Editing a nanobody against an EF1B guanine nucleotide exchange domain protein

The target is a translation elongation factor EF1B beta/delta subunit guanine nucleotide exchange domain-containing protein from the DPANN group.

Target sequence: MGMAMAVYRIYPEENADLAQLVDEISKIDKVKSVQREPIAFGLEVIKVGILFDDKKDKPEETEEKIRSLAGVREMESLDVTLIS

Starting nanobody, numbered sequentially along the chain: EVQLVESGGGVVQPGGSLRLSCAASGSISRVNIAAWYRQAPGKQRELVALIILGRLLKSADSVKGRFTISRVNAKDTVYLQMNSLRPEDTALYYCYMLKLGFDGEADYWGQGTLVTVSS

The predicted pose of the binder on its target:
């Protein structure tokens, strides 16, 4: 029985309210961490970690919920790690 | 080791056009962000245009409608199409690429290509 952590980087739309977007992402089931991350150009991205059962859960369902939120321009998968 | 190489600079009359290109000297994968900067004599370097994953994010007000940044996915080559050039566009133009990793970022700069707009 394996739990997995998937980490994503969210690129917000130019005019997105980042505090609101972070709050909305935090409410999605299986989301365990949501962190604003400054990058070059004075921009911010959001790093999201989800925890799911790799045998029972389909992370694509959670990914789609995130991707469908207003203010999400792009979503990039960074890593998937099994937790022992 | 990756280094960026710009080309396409030169001397052009006002109202003219140039197309700058930027290619990596080595193999790059997963470049997330690309940009063009410029630095005119006696001025600070300024962002000209920025593209994320193939989509325009922002450009300087002074170049809106005249300059277009684009990216060719297959080769990871970045272009700056400059139309309706003006003397104030004279500057050294730098390519910039940002690779976002799991826990950090790595950036790459070109050496610059000179654009001179004069009669």
């Amino acid at each position: 029985m394996g739990m997995a952590m998937a980490v994503y980087r969210i690129y917000p739309e130019e005019n997105a309210d980042l505090a609101q977007l972070v709050d909305e992402i935090s409410k999605i089931d299986k989301v365990k961490s949501v962190q604003r991350e400054p990058i070059a150009f004075g921009l911010e991205v959001i790093k999201v970690g989800i925890l799911f059962d790799d045998k029972k859960d389909k992370p694509e369902e959670t990914e789609e919920k995130i991707r469908s939120l207003a203010g999400v321009r792009e979503m990039e998968s960074l890593d998937v790690t099994l937790i022992s | 080791e990756v280094q960026l190489v710009e080309s396409g600079g030169g001397v052009v009359q006002p109202g003219g056009s140039l197309r700058l290109s930027c290619a990596a000297s080595g193999s790059i994968s997963r470049v997330n962000i690309a940009a063009w900067y410029r630095q005119a004599p006696g001025k600070q370097r300024e962002l000209v245009a920025l593209i994320i994953l193939g989509r325009l994010l922002k450009s300087a007000d002074s170049v809106k409608g005249r300059f277009t940044i684009s990216r060719v996915n297959a080769k990871d080559t970045v272009y700056l199409q400059m139309n309706s050039l003006r003397p104030e566009d004279t500057a050294l133009y730098y390519c910039y690429m940002l690779k976002l990793g799991f826990d950090g970022e790595a950036d790459y700069w070109g050496q610059g290509t000179l654009v001179t707009v004069s009669s």

All structures and binding effects here are inferred by computation, not measured.

Does L56I/L100D/G101N help, hurt or leave binding unchanged?

Result: It hurts predicted binding, so the starting nanobody remains the incumbent. Neither can be placed reliably on the target, leaving no contacts to explain these CDR2 and CDR3 edits.

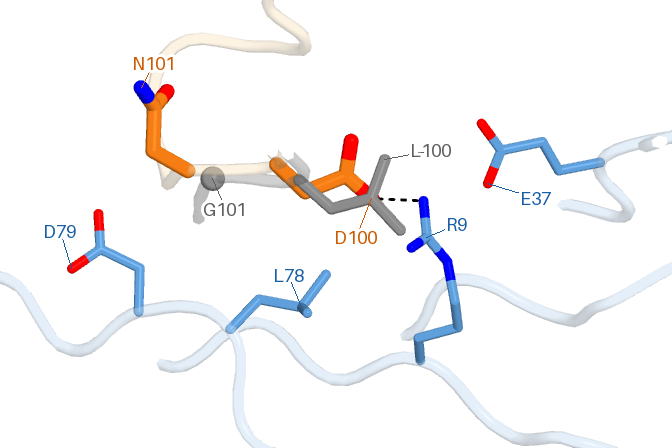
L100D/G101N near target R9, E37, L78 and D79, with the old binder overlaid on the new pose, old side chains gray, new ones orange and target residues blue. Throughout, dashed lines are the polar contacts of just the one model drawn; only those that persist from model to model count as bonds in the text.

True or false: L57Y/Y96A binds about as well as the incumbent?

Result: False; it is predicted to bind far better and becomes the incumbent. A defined pose emerges, with CDR2's Y57 against target E14, L43 and R73, and CDR3's A96 against target F41. The broad tyrosine ring may help seat CDR2, but either edit could be responsible.

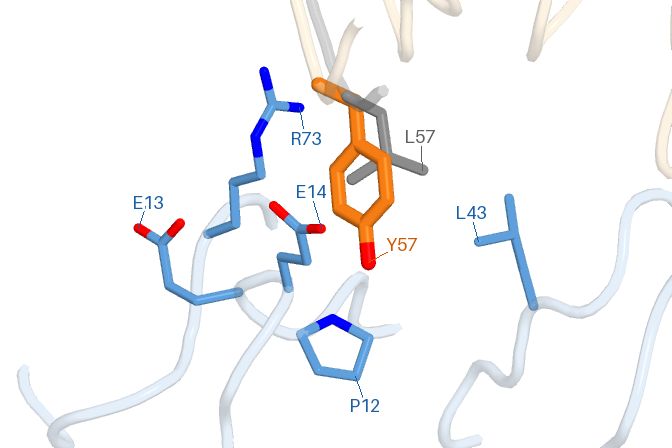
L57Y beside target E14, L43 and R73.

What should we expect from N32Y/L53W?

Result: Binding is likely greatly impaired. In the incumbent, CDR1's N32 hydrogen-bonds to target Y11 and E76, while CDR2's L53 rests on target Y11 and E74. The edited design has no dependable pose, perhaps because two large rings crowd the same patch.

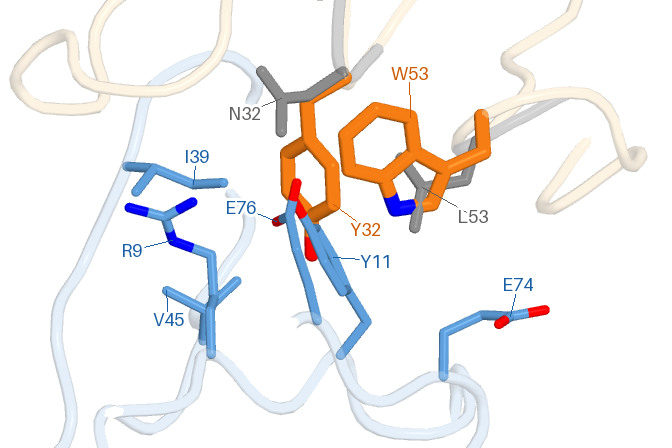
N32Y/L53W overlaid on the earlier pose, near target Y11, E74 and E76.

How would you characterise the effect of S29G/G101L?

Result: Favourable; predicted binding improves, and both edits join the incumbent. Binder position 29 makes no lasting contact either way, and position 101 keeps its backbone hydrogen bond to target R9. The contacts do not explain the gain.

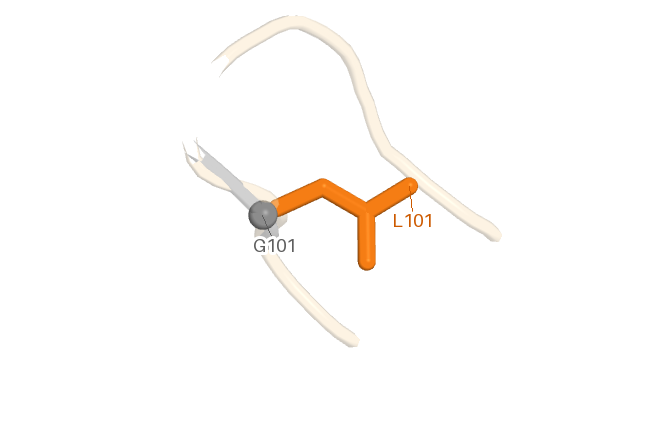
G101L, with no target residue close enough to draw.

Is N32H/Y57L helpful, harmful or neutral?

Result: Harmful, by prediction. H32 only grazes target R9, Y11 and E76, where N32 hydrogen-bonds to Y11. The smaller L57 still meets target E14 and R73 but misses L43. Binder I52's backbone bond to target R73 and binder K58's salt bridge to target E14 also disappear, suggesting a looser CDR2.

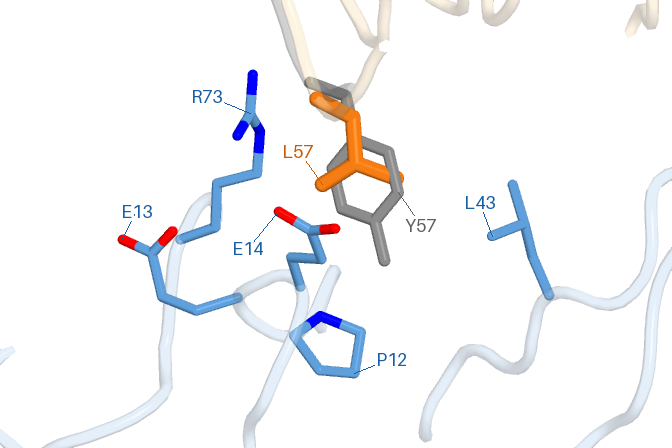
Y57L beside target E14, L43 and R73.

Is it true that Y57K/F102H roughly matches the incumbent?

Result: No; modelled binding is far worse. The incumbent's F102 lies against target V7, L78 and D79, with a backbone hydrogen bond to target K47. The pose now changes, and neither K57 nor H102 holds a steady contact. These more polar residues probably cannot replace the original rings' packing.

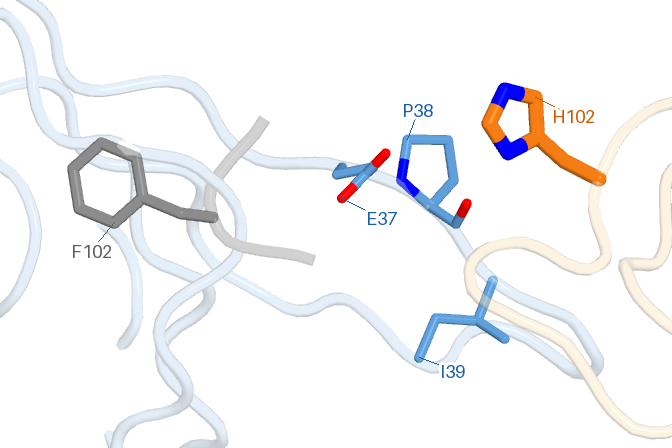
F102H near target E37, P38 and I39, with the old binder overlaid on the new pose.

What is the expected outcome of N32H/I52Y?

Result: Likely much weaker binding. H32 keeps the hydrogen bond to target Y11, and Y52 touches target Y11, L43 and R73. However, binder positions 52 and 55 lose their backbone bonds to target R73, and the salt bridges from binder R55 and K58 to target E74 and E14 break. Those losses may outweigh the added packing.

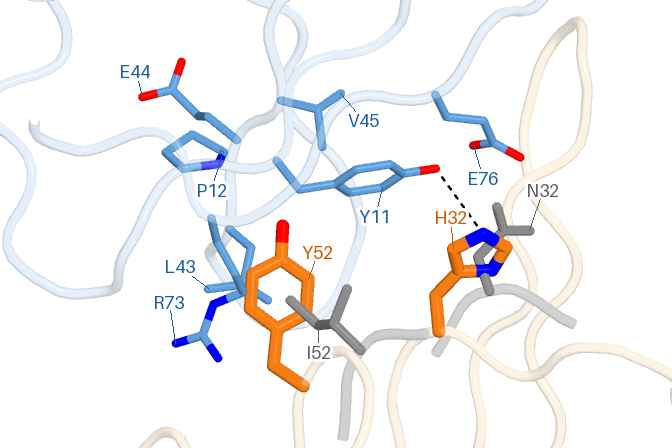
N32H/I52Y among target Y11, L43, R73 and E76.

What effect does R55M/D103T/E105I have on binding?

Result: Strongly unfavourable, as computed. M55 and T103 give up salt bridges to target E74 and K47, respectively. I105 still touches target I39 but cannot make glutamate's hydrogen bond to the backbone of target A40. Removing these polar pairings plausibly causes the drop, though no edit is isolated.

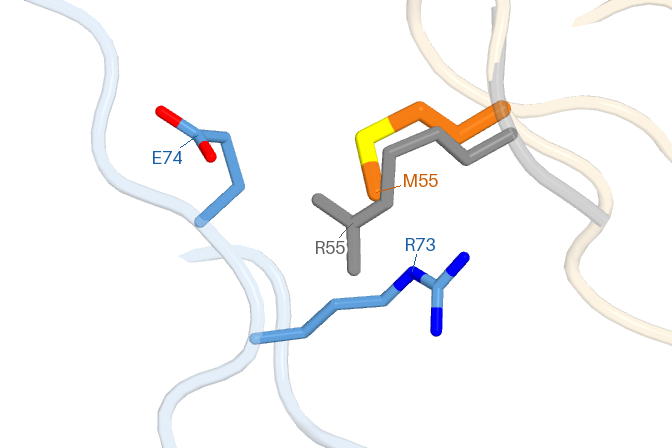
R55M beside target R73 and E74.

How do you rate I52Y/D103Y: helps, hurts or neutral?

Result: It hurts predicted binding badly. Y52 meets target Y11 and R73 but lacks isoleucine's backbone bond to the latter. Uncharged Y103 merely brushes target K47, forfeiting the salt bridge, and binder K58 loses its bridge to target E14.

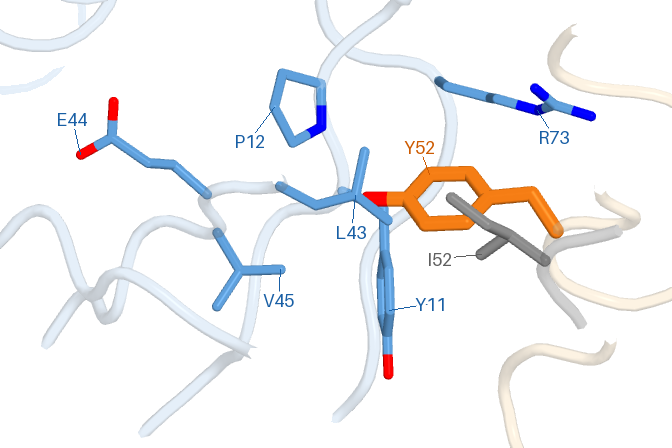
I52Y among target Y11, L43 and R73.

True or false: N32H/Y57L/A96Y and the incumbent bind about equally?

Result: False; this design is predicted to bind far worse. H32 hydrogen-bonds to target E76 instead of Y11, L57 loses target R73, and Y96 touches target F41 as alanine does. Binder R55 and L56 lose backbone bonds to target R73, again suggesting a poorly seated CDR2.

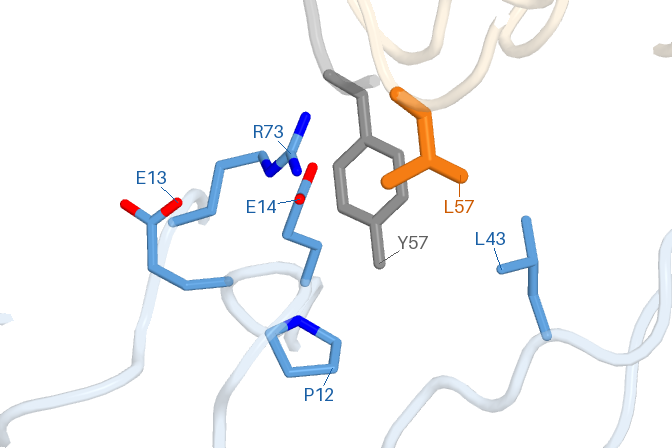
Y57L near target E13, E14, L43 and R73.

Where should N32H/I52Y/A96Y stand against the incumbent?

Result: Binding is likely improved, and this design becomes the incumbent. H32 both rests against target Y11 and hydrogen-bonds to it. Y52 shifts to the hydrophobic target residues I39 and L43 while keeping the backbone bond to target R73, and Y96 meets target F41. Binder R30 gains a salt bridge to target E74 and binder L53 a backbone bond to target R73, though some packing elsewhere is lost.

Only A96Y separates this design from the much poorer N32H/I52Y, yet it does not rescue N32H/Y57L. Its value apparently depends on the accompanying residues.

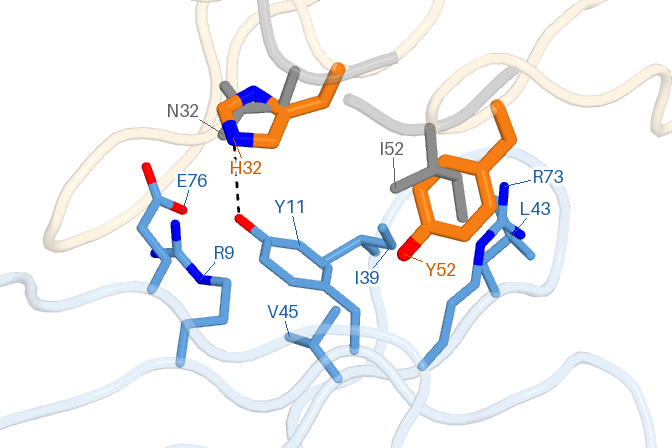
N32H/I52Y among target Y11, I39, L43 and R73.

How would you describe the effect of R55H/F102P?

Result: Unfavourable; predicted binding suffers. H55 stays against target R73 but lacks arginine's salt bridge, which in this incumbent is to target E13. Proline has neither an aromatic ring nor a backbone NH, and P102 trades the contacts with target V7, L78 and K47 for a backbone bond to target R9. Binder D103 also loses its salt bridge.

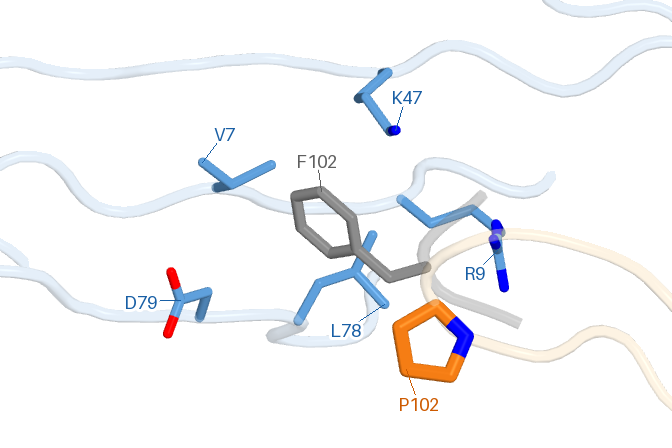
F102P near target V7, R9, K47 and L78.

Does Y52M/F102Y help, hurt or make no difference?

Result: It hurts modelled binding severely. M52 leaves target I39 and L43 for Y11, while binder H32 loses its hold on that tyrosine and binder R30 its bridge to target E74. Y102 retains target L78 but loses V7, so its hydroxyl may suit this nonpolar patch poorly.

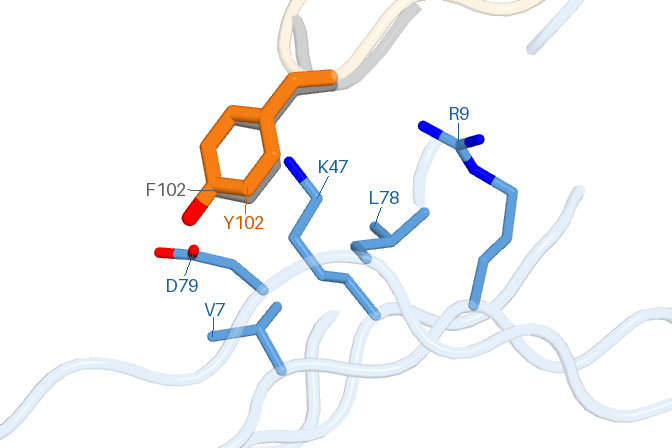
F102Y near target V7, R9, K47 and L78.

Is it true that L53Q/F102E binds about as well as the incumbent?

Result: No; it is expected to bind far worse. Q53 adds a hydrogen bond to target E74, but E102 loses target V7 and puts a negative charge near target D79. Repulsion and lost packing may dominate, and binder Y52's backbone bond to target R73 goes too.

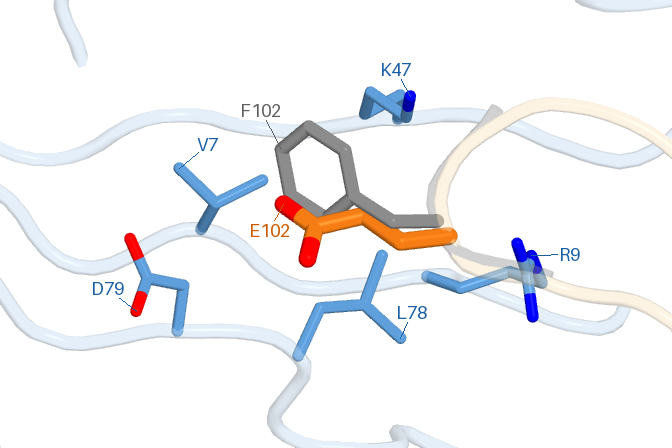
F102E near target V7, K47, L78 and D79.

What outcome do you expect for I33L/L50G?

Result: Binding is likely greatly weakened. Binder I33 and L50 both touch target F41. L33 preserves its contact, whereas G50, with no side chain, does not. Binder Y57 and L98 now meet that ring, apparently without making up the difference.

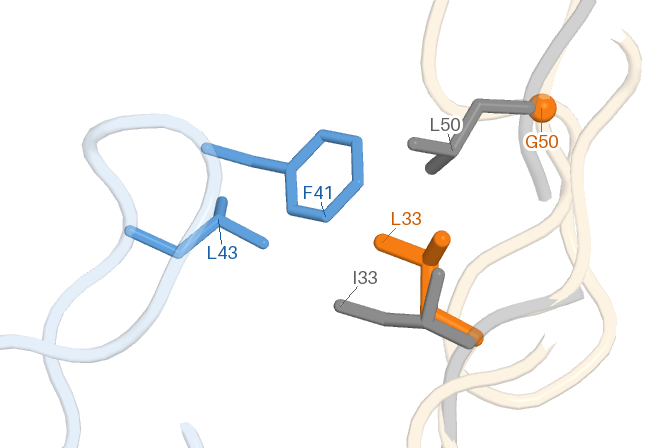
I33L/L50G beside target F41 and L43.

How does R30L/L101A affect binding?

Result: Very unfavourably, by prediction. L30 cannot form arginine's salt bridges to target E74 and E76, while A101 keeps the backbone bond to target R9. The lost charge is the visible explanation, though shortening residue 101 may contribute.

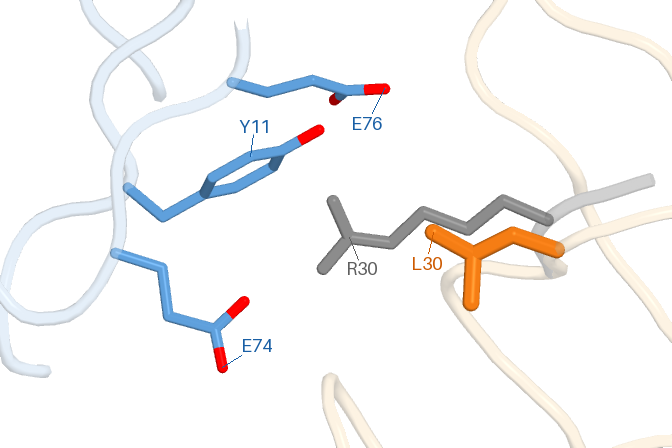
R30L near target Y11, E74 and E76.

Would you call L50I/G54P/L98G helpful, harmful or neutral?

Result: Very harmful to computed binding, with no reliable pose remaining. In the incumbent, L50 sits against target F41, G54 skims target R73, and L98 skims target A40 and F41. Proline may distort CDR2, and the other edits may spoil the fit around that phenylalanine.

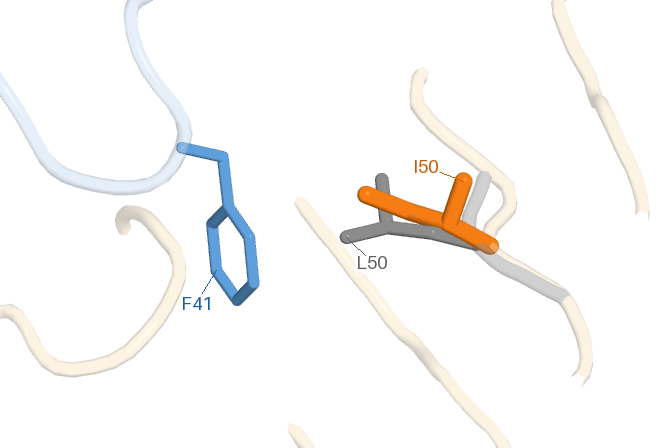
L50I overlaid on the earlier pose, beside target F41.

True or false: Y52I/Y57I leaves binding about the same?

Result: False; predicted binding is far worse. I52 keeps target L43 but loses target I39 and the backbone bond to target R73. I57 surrenders tyrosine's packing against target E14 and L43 and its hydrogen bond to the backbone of target F41. Shorter and lacking a hydroxyl, isoleucine seems unable to span this surface. Binder H32 also loses target Y11.

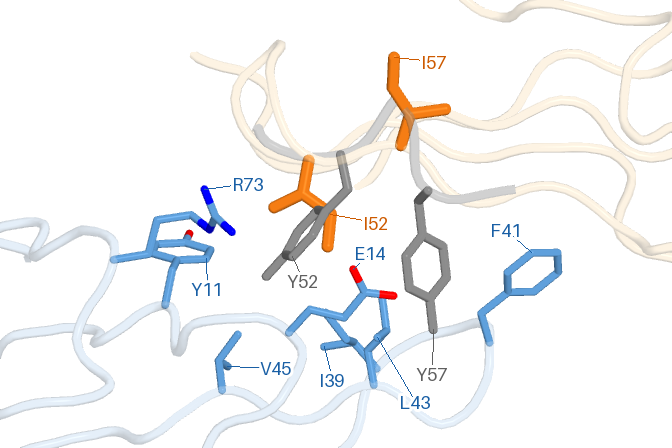
Y52I/Y57I among target E14, I39, F41, L43 and R73.

The best design overall is the incumbent formed by N32H/I52Y/A96Y. It differs from the start by S29G/N32H/I52Y/L57Y/G101L, position 96 having returned to tyrosine. Its interface is confidently modelled, and it is predicted to bind far better than the starting nanobody.

Final sequence: EVQLVESGGGVVQPGGSLRLSCAASGSIGRVHIAAWYRQAPGKQRELVALIYLGRLYKSADSVKGRFTISRVNAKDTVYLQMNSLRPEDTALYYCYMLKLLFDGEADYWGQGTLVTVSS

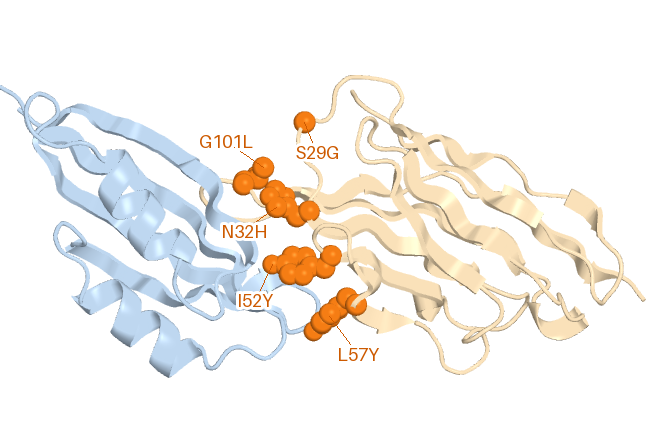
The final complex, with the target pale blue, the binder pale orange and side chains that differ from the start as orange spheres.

What does this target want from a binder? The predictions favour hydrophobic and aromatic cover for target I39, F41 and L43, supplied by binder I33, L50, Y52, Y57, Y96 and L100. Binder H32 adds a hydrogen-bonding ring at target Y11, and is favoured together with Y52 and Y96, although the partial combinations tried fare poorly. At binder position 102, they favour phenylalanine against target V7 and L78.

Around that packing, they favour complementary charges: binder R30 with target E74 and E76, binder R55 with target E13, and binder D103 with target K47. Binder E105 hydrogen-bonds to the backbone of target A40, while backbone bonds tie CDR2 to target R73 and CDR3 to target R9 and K47.

Because the edits come in groups, blame is tentative, but the predictions discourage removing those charges, shrinking binder L50 or Y57, placing large aromatics at both 32 and 53, and replacing F102 with proline or a more polar residue.